Side-chain changes in a minibinder against an Smr domain-containing protein

The target, an Smr domain-containing protein from Verrucomicrobiota, was represented by this sequence: MGQLDQRSGHSLSAATVALVRVINLELGLPTVDEARRRLLAQIQAARRDKVRLLKVIHGWGSSGQGGTLGPAIRKSLRLRLKEGTAVRIVPGERFSTDTLEGRELLRRYPSLRSDCDLNRANPGITWVELAP

The starting design was an 87-residue minibinder: EEEEESEEEEEEEEKKGLRELKELKKEYKKGLNKKETIKKLAKLYEKYSGPYNVILDIEEFLDEEPEFDDEEIDSLFKVIKKIRKSQ

The site lay on two helical stretches of the target. One presented Asp33, Arg36, Arg37, Leu40, Ala41 and Gln44, and the other Lys75, Ser76, Leu79, Arg80, Lys82 and Glu83, making a mostly basic surface broken by nonpolar patches and acidic residues. All structures and effects on binding were a prediction model's estimates, presumably reasonable but never measured.

At the start, the binder's loop residue Tyr52 and its third-helix residues Asn53, Leu56 and Glu60 faced the first stretch. The binder met the other stretch with Tyr45 from its second helix, Glu59 and Asp63 from its third, and Ile73, Asp74, Phe77, Lys81 and Arg84 from its fourth. Every change was made to the binder, building on the running best, which was initially the starting design.

The first design had phenylalanine in place of Tyr52, proline in place of Asn53 and valine in place of Leu56. Predicted affinity decreased. Hydrogen bonds to the target's Gln44 and Arg37 disappeared, Phe52 found no lasting partner, and valine reached only target Arg37, whereas leucine had also covered Arg36 and Leu40. Any of the three changes could have contributed.

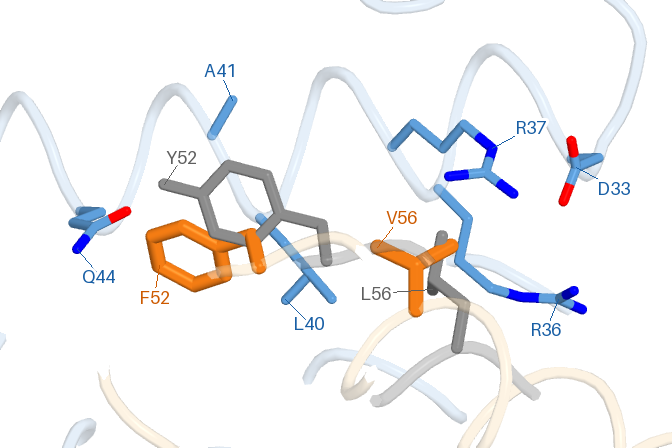
Valine in place of Leu56 and phenylalanine in place of Tyr52, with old side chains gray, new ones orange, and target residues, including Arg37, Leu40 and Gln44, blue. In every panel, a dashed line is a polar contact in that particular model; only those that persist from model to model count as bonds in the text.

Valine in place of Leu56, with lysine in place of Arg84, gave a large predicted loss. Leucine had rested against the target's Arg36, Arg37 and Leu40, and arginine had formed a salt bridge with its Glu83. Although both changes were chemically conservative, the binder could no longer be placed reliably, leaving the new contacts unknown.

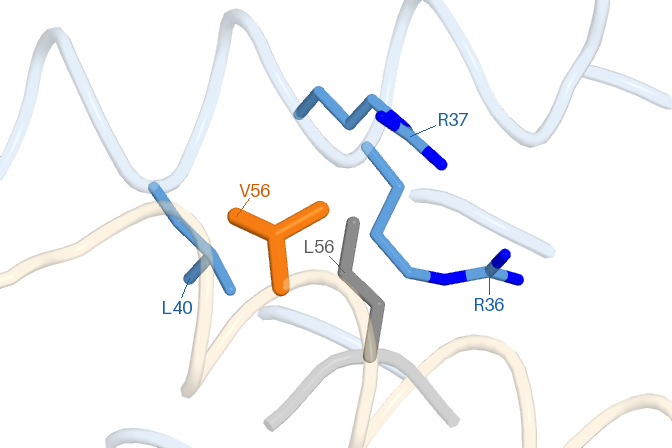
Valine in place of Leu56, with target Arg36, Arg37 and Leu40.

The third design, with glutamine in place of Asp63 and tyrosine in place of Phe77, was predicted to weaken binding. Position 63 traded its salt bridge with target Lys75 for a hydrogen bond to that residue's backbone and contact with target Leu79. Tyrosine preserved the ring's packing, but the binder's Tyr45, Lys81 and Arg84 all lost polar interactions, suggesting a disturbance across this half of the interface.

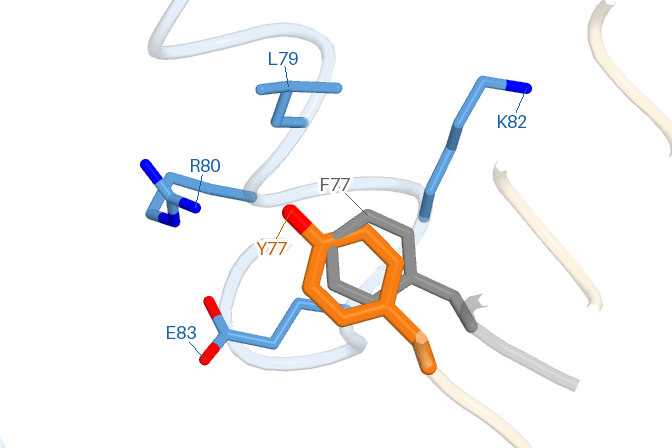
Tyrosine in place of Phe77, with target Leu79, Arg80, Lys82 and Glu83.

Arginine in place of Lys22, proline in place of Asn53 and valine in place of Leu56 were together predicted to be deleterious. Position 22, in the first helix, engaged the target with neither side chain. Proline gave up the hydrogen bond to target Arg37, and valine fell short of target Leu40. New links from the binder's Glu59 to target Ser76 and from its Asp63 to target Arg36 apparently did not compensate.

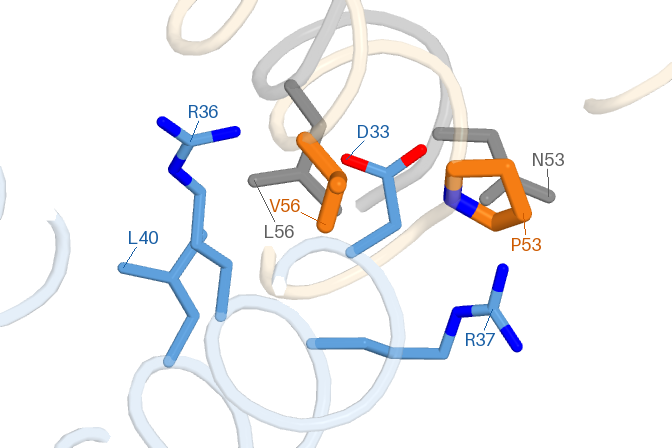
Valine in place of Leu56 and proline in place of Asn53, with target Arg36, Arg37 and Leu40.

With tyrosine in place of Leu41 and glutamate in place of Ile83, the fifth design was expected to be a much weaker binder. Neither original residue, in the second and fourth helices respectively, had consistently touched the target, and no dependable complex emerged. Contacts did not explain the result; added bulk or charge may have upset the binder's own packing.

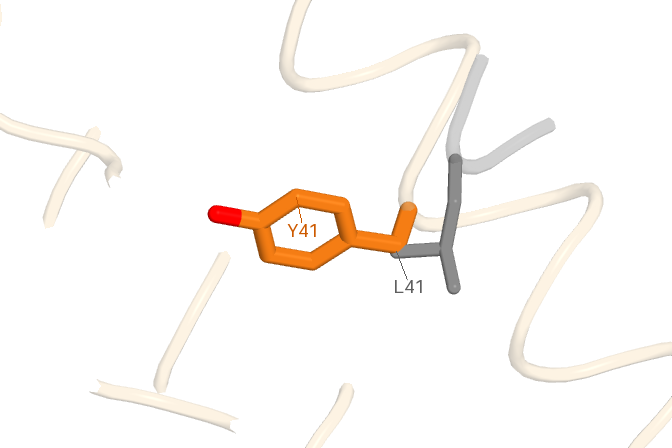
Tyrosine in place of Leu41, with no target residue near enough to be drawn.

The sixth design had valine in place of Glu46 and phenylalanine in place of Tyr52. Predicted affinity increased, and it became the running best. Without its hydroxyl, the ring lost the hydrogen bond to target Gln44 but now lay against the target's Leu40 as well as Ala41 and Gln44. The binder's Glu60 also settled against target Arg36. Better nonpolar packing was a plausible cause, although Val46, off the interface in the second helix, could have helped indirectly.

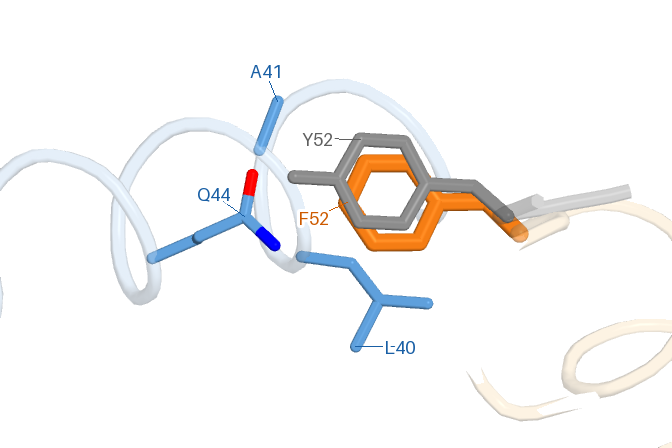
Phenylalanine in place of Tyr52, with target Leu40, Ala41 and Gln44.

Proline in place of Asn53, valine in place of Leu56 and asparagine in place of Glu60 brought a large predicted loss. Asn60 hydrogen-bonded to the target's Asp33 and Arg36, relieving a close approach of like charges with the former but sacrificing a salt bridge with the latter. Hydrogen bonds from position 53 to target Arg37 and from the backbone at 56 to target Arg36 also vanished. Proline, which restricts the backbone and cannot donate a hydrogen bond, was a possible culprit but was not tested alone.

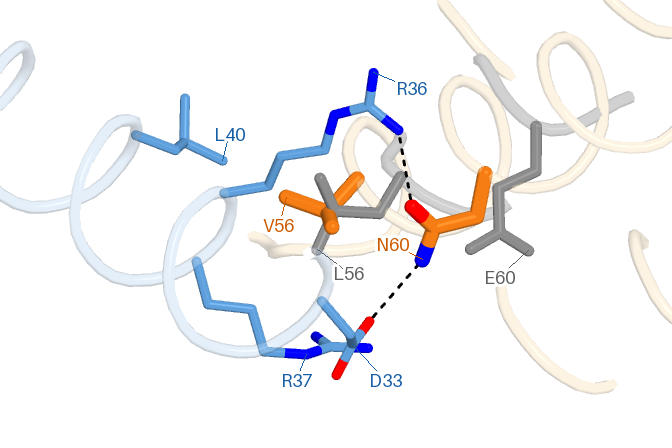
Valine in place of Leu56 and asparagine in place of Glu60, with target Asp33, Arg36, Arg37 and Leu40.

Leucine in place of Gly50, with valine in place of Leu56, was predicted to strengthen binding, and both changes were carried forward. Leu50, in the loop, only grazed target Gln44. Valine sat against the target's Asp33, Arg36 and Arg37, relinquishing its Leu40. Elsewhere the binder's Phe77 gained contact with target Leu79, while its Tyr45 lost a hydrogen bond to target Glu83. Replacing glycine may have steadied the loop, and the earlier losses with Val56 may have depended on the accompanying changes.

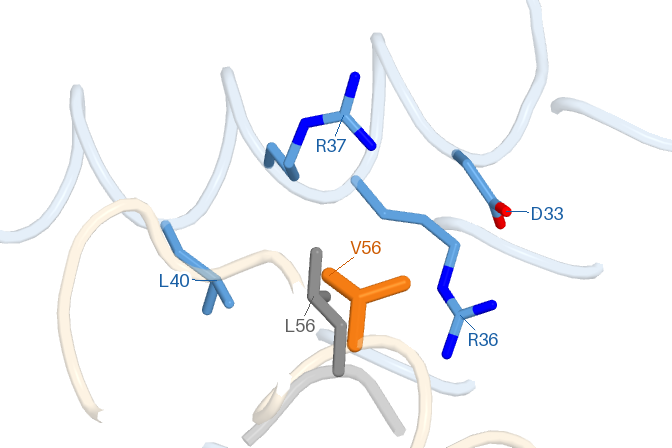
Valine in place of Leu56, with target Asp33, Arg36, Arg37 and Leu40.

The ninth design carried histidine in place of Phe52 and arginine in place of Asp74. Predicted affinity decreased sharply, and the bound arrangement became uncertain. Phenylalanine had covered the target's Arg37, Leu40 and Ala41, while aspartate had paired with its Lys82. A more polar ring probably suited the nonpolar patch less well, and the reversed charge could have repelled the lysine.

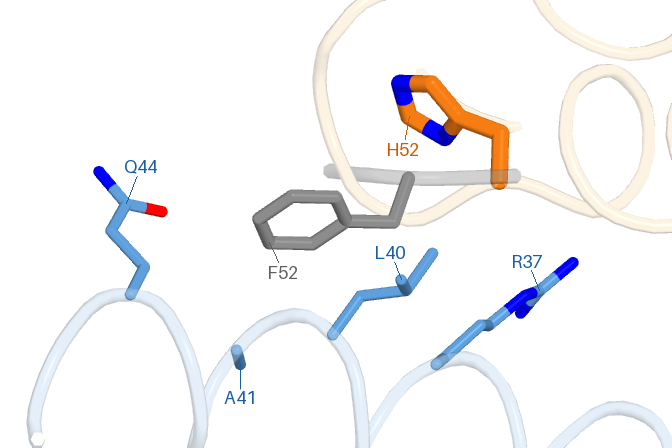
Histidine in place of Phe52, with target Arg37, Leu40, Ala41 and Gln44.

Leucine in place of Phe52 and tyrosine in place of Val56 were predicted to be strongly deleterious. No trustworthy contacts could be assigned. Leucine may have lacked the flat face that phenylalanine laid on the target's Leu40 and Ala41, or tyrosine may have been too large for valine's space beside target Asp33, Arg36 and Arg37.

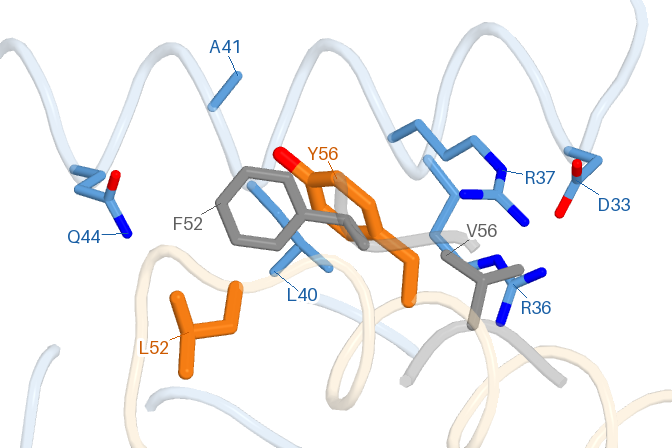
Tyrosine in place of Val56 and leucine in place of Phe52, with target Arg36, Arg37, Leu40 and Ala41.

The eleventh design combined leucine in place of Asn53, methionine in place of Ile73 and glutamate in place of Arg84, for a large predicted loss. Position 53 still only brushed target Arg37, and methionine added target Leu79 to the existing contact with target Lys82. Glu84, however, lost the salt bridge to target Glu83. That charge reversal offered the simplest explanation, though the other changes could have shared the cost.

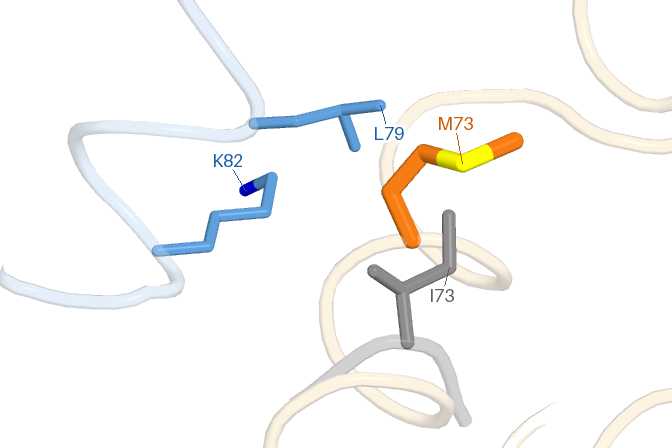
Methionine in place of Ile73, with target Leu79 and Lys82.

Serine in place of Glu14, asparagine in place of Glu60 and isoleucine in place of Val79 gave a predicted gain and a new running best. Positions 14 and 79, in the first and fourth helices, stayed off the interface. In the preceding running best, Glu60 had sat near target Asp33 without its earlier salt bridge; the neutral amide now hydrogen-bonded to the target's Asp33 and Arg36. The binder's Tyr45 and Glu59 gained hydrogen bonds to target Glu83 and Ser76 respectively, while its Phe52 left target Arg37. Relief of repulsion plausibly helped, though Asn60 was not isolated and had also appeared in the unfavorable seventh design.

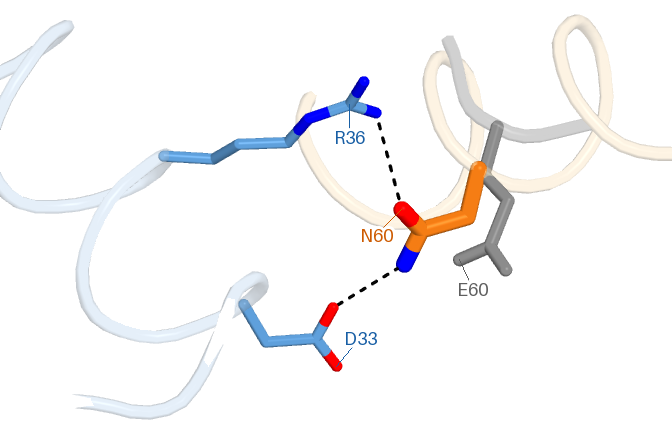
Asparagine in place of Glu60, with target Asp33 and Arg36.

With lysine in place of Tyr45 and tyrosine in place of Phe52, the next design was expected to be a far weaker binder. Its position on the target was unresolved. Tyr45 had hydrogen-bonded to the target's Arg80 and Glu83, and lysine would have brought a positive charge near that arginine. Because the starting design had accommodated Tyr52, position 45 seemed the likelier cause.

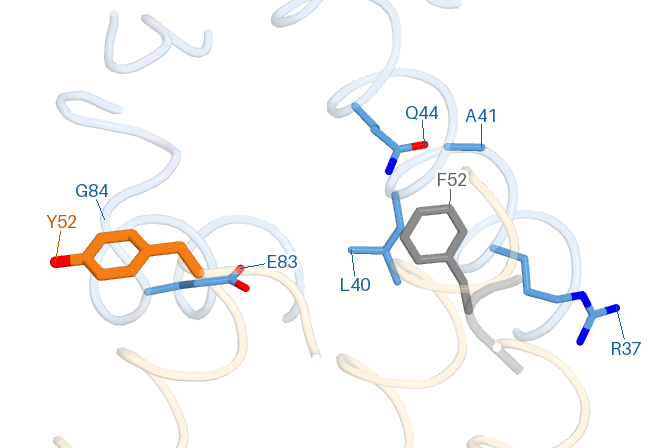
Tyrosine in place of Phe52, laid onto the earlier design's pose, with target Arg37, Leu40, Ala41 and Gln44.

Aspartate in place of Val56 and tyrosine in place of Asp63 were predicted to weaken binding greatly. No convincing complex was found. Tyrosine removed the charge that had paired with target Arg36, while aspartate put a carboxylate where valine had been packed, close to target Asp33. Repulsion and the cost of shedding water may have outweighed any attraction to the nearby arginines.

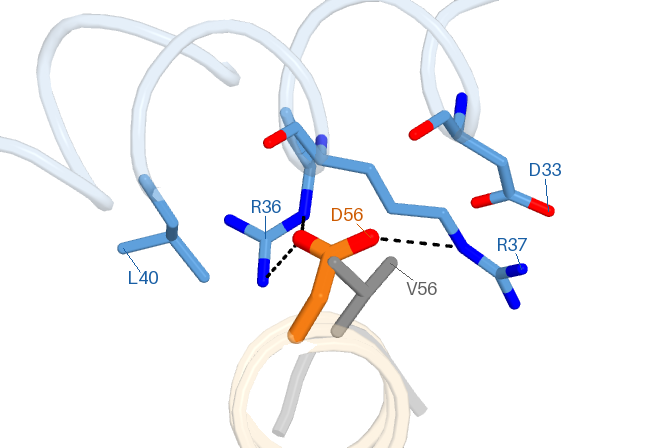
Aspartate in place of Val56, with target Asp33, Arg36, Arg37 and Leu40.

The fifteenth design had valine in place of Ile55 and methionine in place of Ile73. Predicted affinity fell steeply. Val55, in the third helix, kept contact with target Leu40, and methionine again reached the target's Leu79 and Lys82. The binder's Tyr45 lost its packing against target Glu83, and its Glu59 the hydrogen bond to target Ser76. These modest differences hardly explained so large a loss.

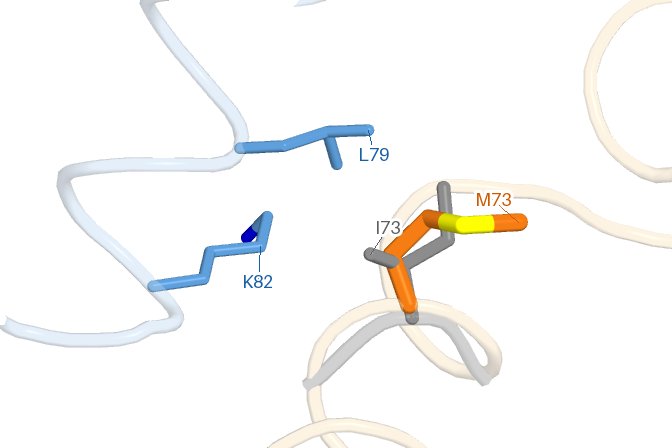
Methionine in place of Ile73, beside target Leu79 and Lys82.

Asparagine in place of Tyr45, with tyrosine in place of Asp70, was predicted to be highly deleterious. The binding geometry was again doubtful. Asparagine was probably too short to reproduce tyrosine's hydrogen bonds to the target's Arg80 and Glu83, and an uncharged ring at position 70, in the fourth helix, could not maintain the salt bridge with target Lys82.

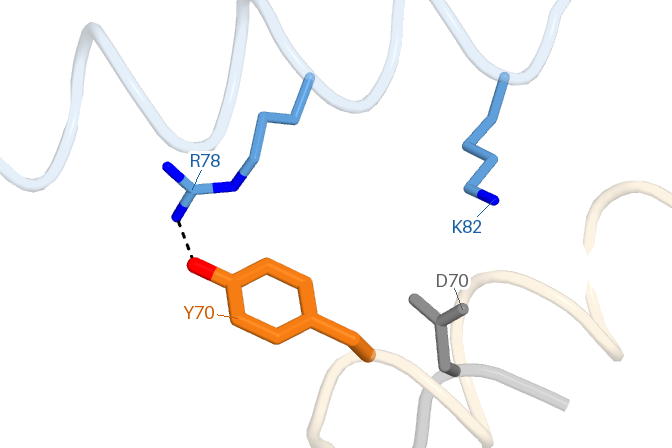
Tyrosine in place of Asp70, with target Arg78 and Lys82.

Glutamate in place of Asn53, asparagine in place of Phe77 and alanine in place of Lys81 produced a large predicted loss, with no well-defined complex. Asn53 had scarcely met target Arg37, but Phe77 had spanned the target's Leu79, Lys82 and Glu83. Lys81 had leaned on that glutamate and hydrogen-bonded to the backbone of target Lys82. Shortening both side chains probably removed much of the fourth helix's packing surface.

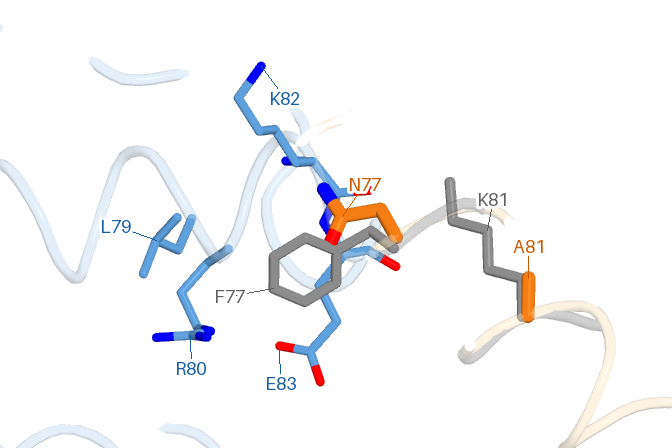
Asparagine in place of Phe77 and alanine in place of Lys81, laid onto the earlier design's pose, with target Leu79, Lys82 and Glu83.

The twelfth design was the best overall and was expected to be a much stronger binder than the start. It carried Ser14, Val46, Leu50, Phe52, Val56, Asn60 and Ile79, giving this sequence: EEEEESEEEEEEESKKGLRELKELKKEYKKGLNKKETIKKLAKLYVKYSLPFNVIVDIENFLDEEPEFDDEEIDSLFKIIKKIRKSQ

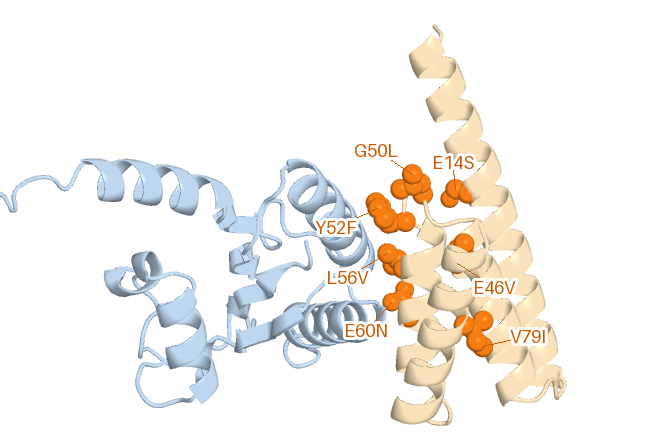
The whole final complex, with the target pale blue, the binder pale orange, and side chains that differ from the start as orange spheres.

The predictions favored a binder that met the target's basic residues with well-placed acids: Glu59 for target Arg36 and Arg80, Asp63 for target Arg36, and Asp70 and Asp74 for target Lys82. Opposite the target's own acids, they favored the neutral Asn60 at target Asp33, and Tyr45, Lys81 and Arg84 around target Glu83. Nonpolar packing came from Phe52 and Ile55 at target Leu40, the compact Val56 against target Arg36 and Arg37, and Ile73 and Phe77 along target Lys82, with the ring extending to target Leu79.

The predictions disfavored designs with proline at binder position 53, a bulky or acidic residue at 56, methionine at 73, reversed charges at 74 or 84, or loss of the acids at 63 and 70 or the phenyl-type rings at 45, 52 and 77. Because every design combined changes, these preferences remained inferences, and the mixed outcomes with Phe52, Val56 and Asn60 suggested that a side chain was worth trying in more than one context.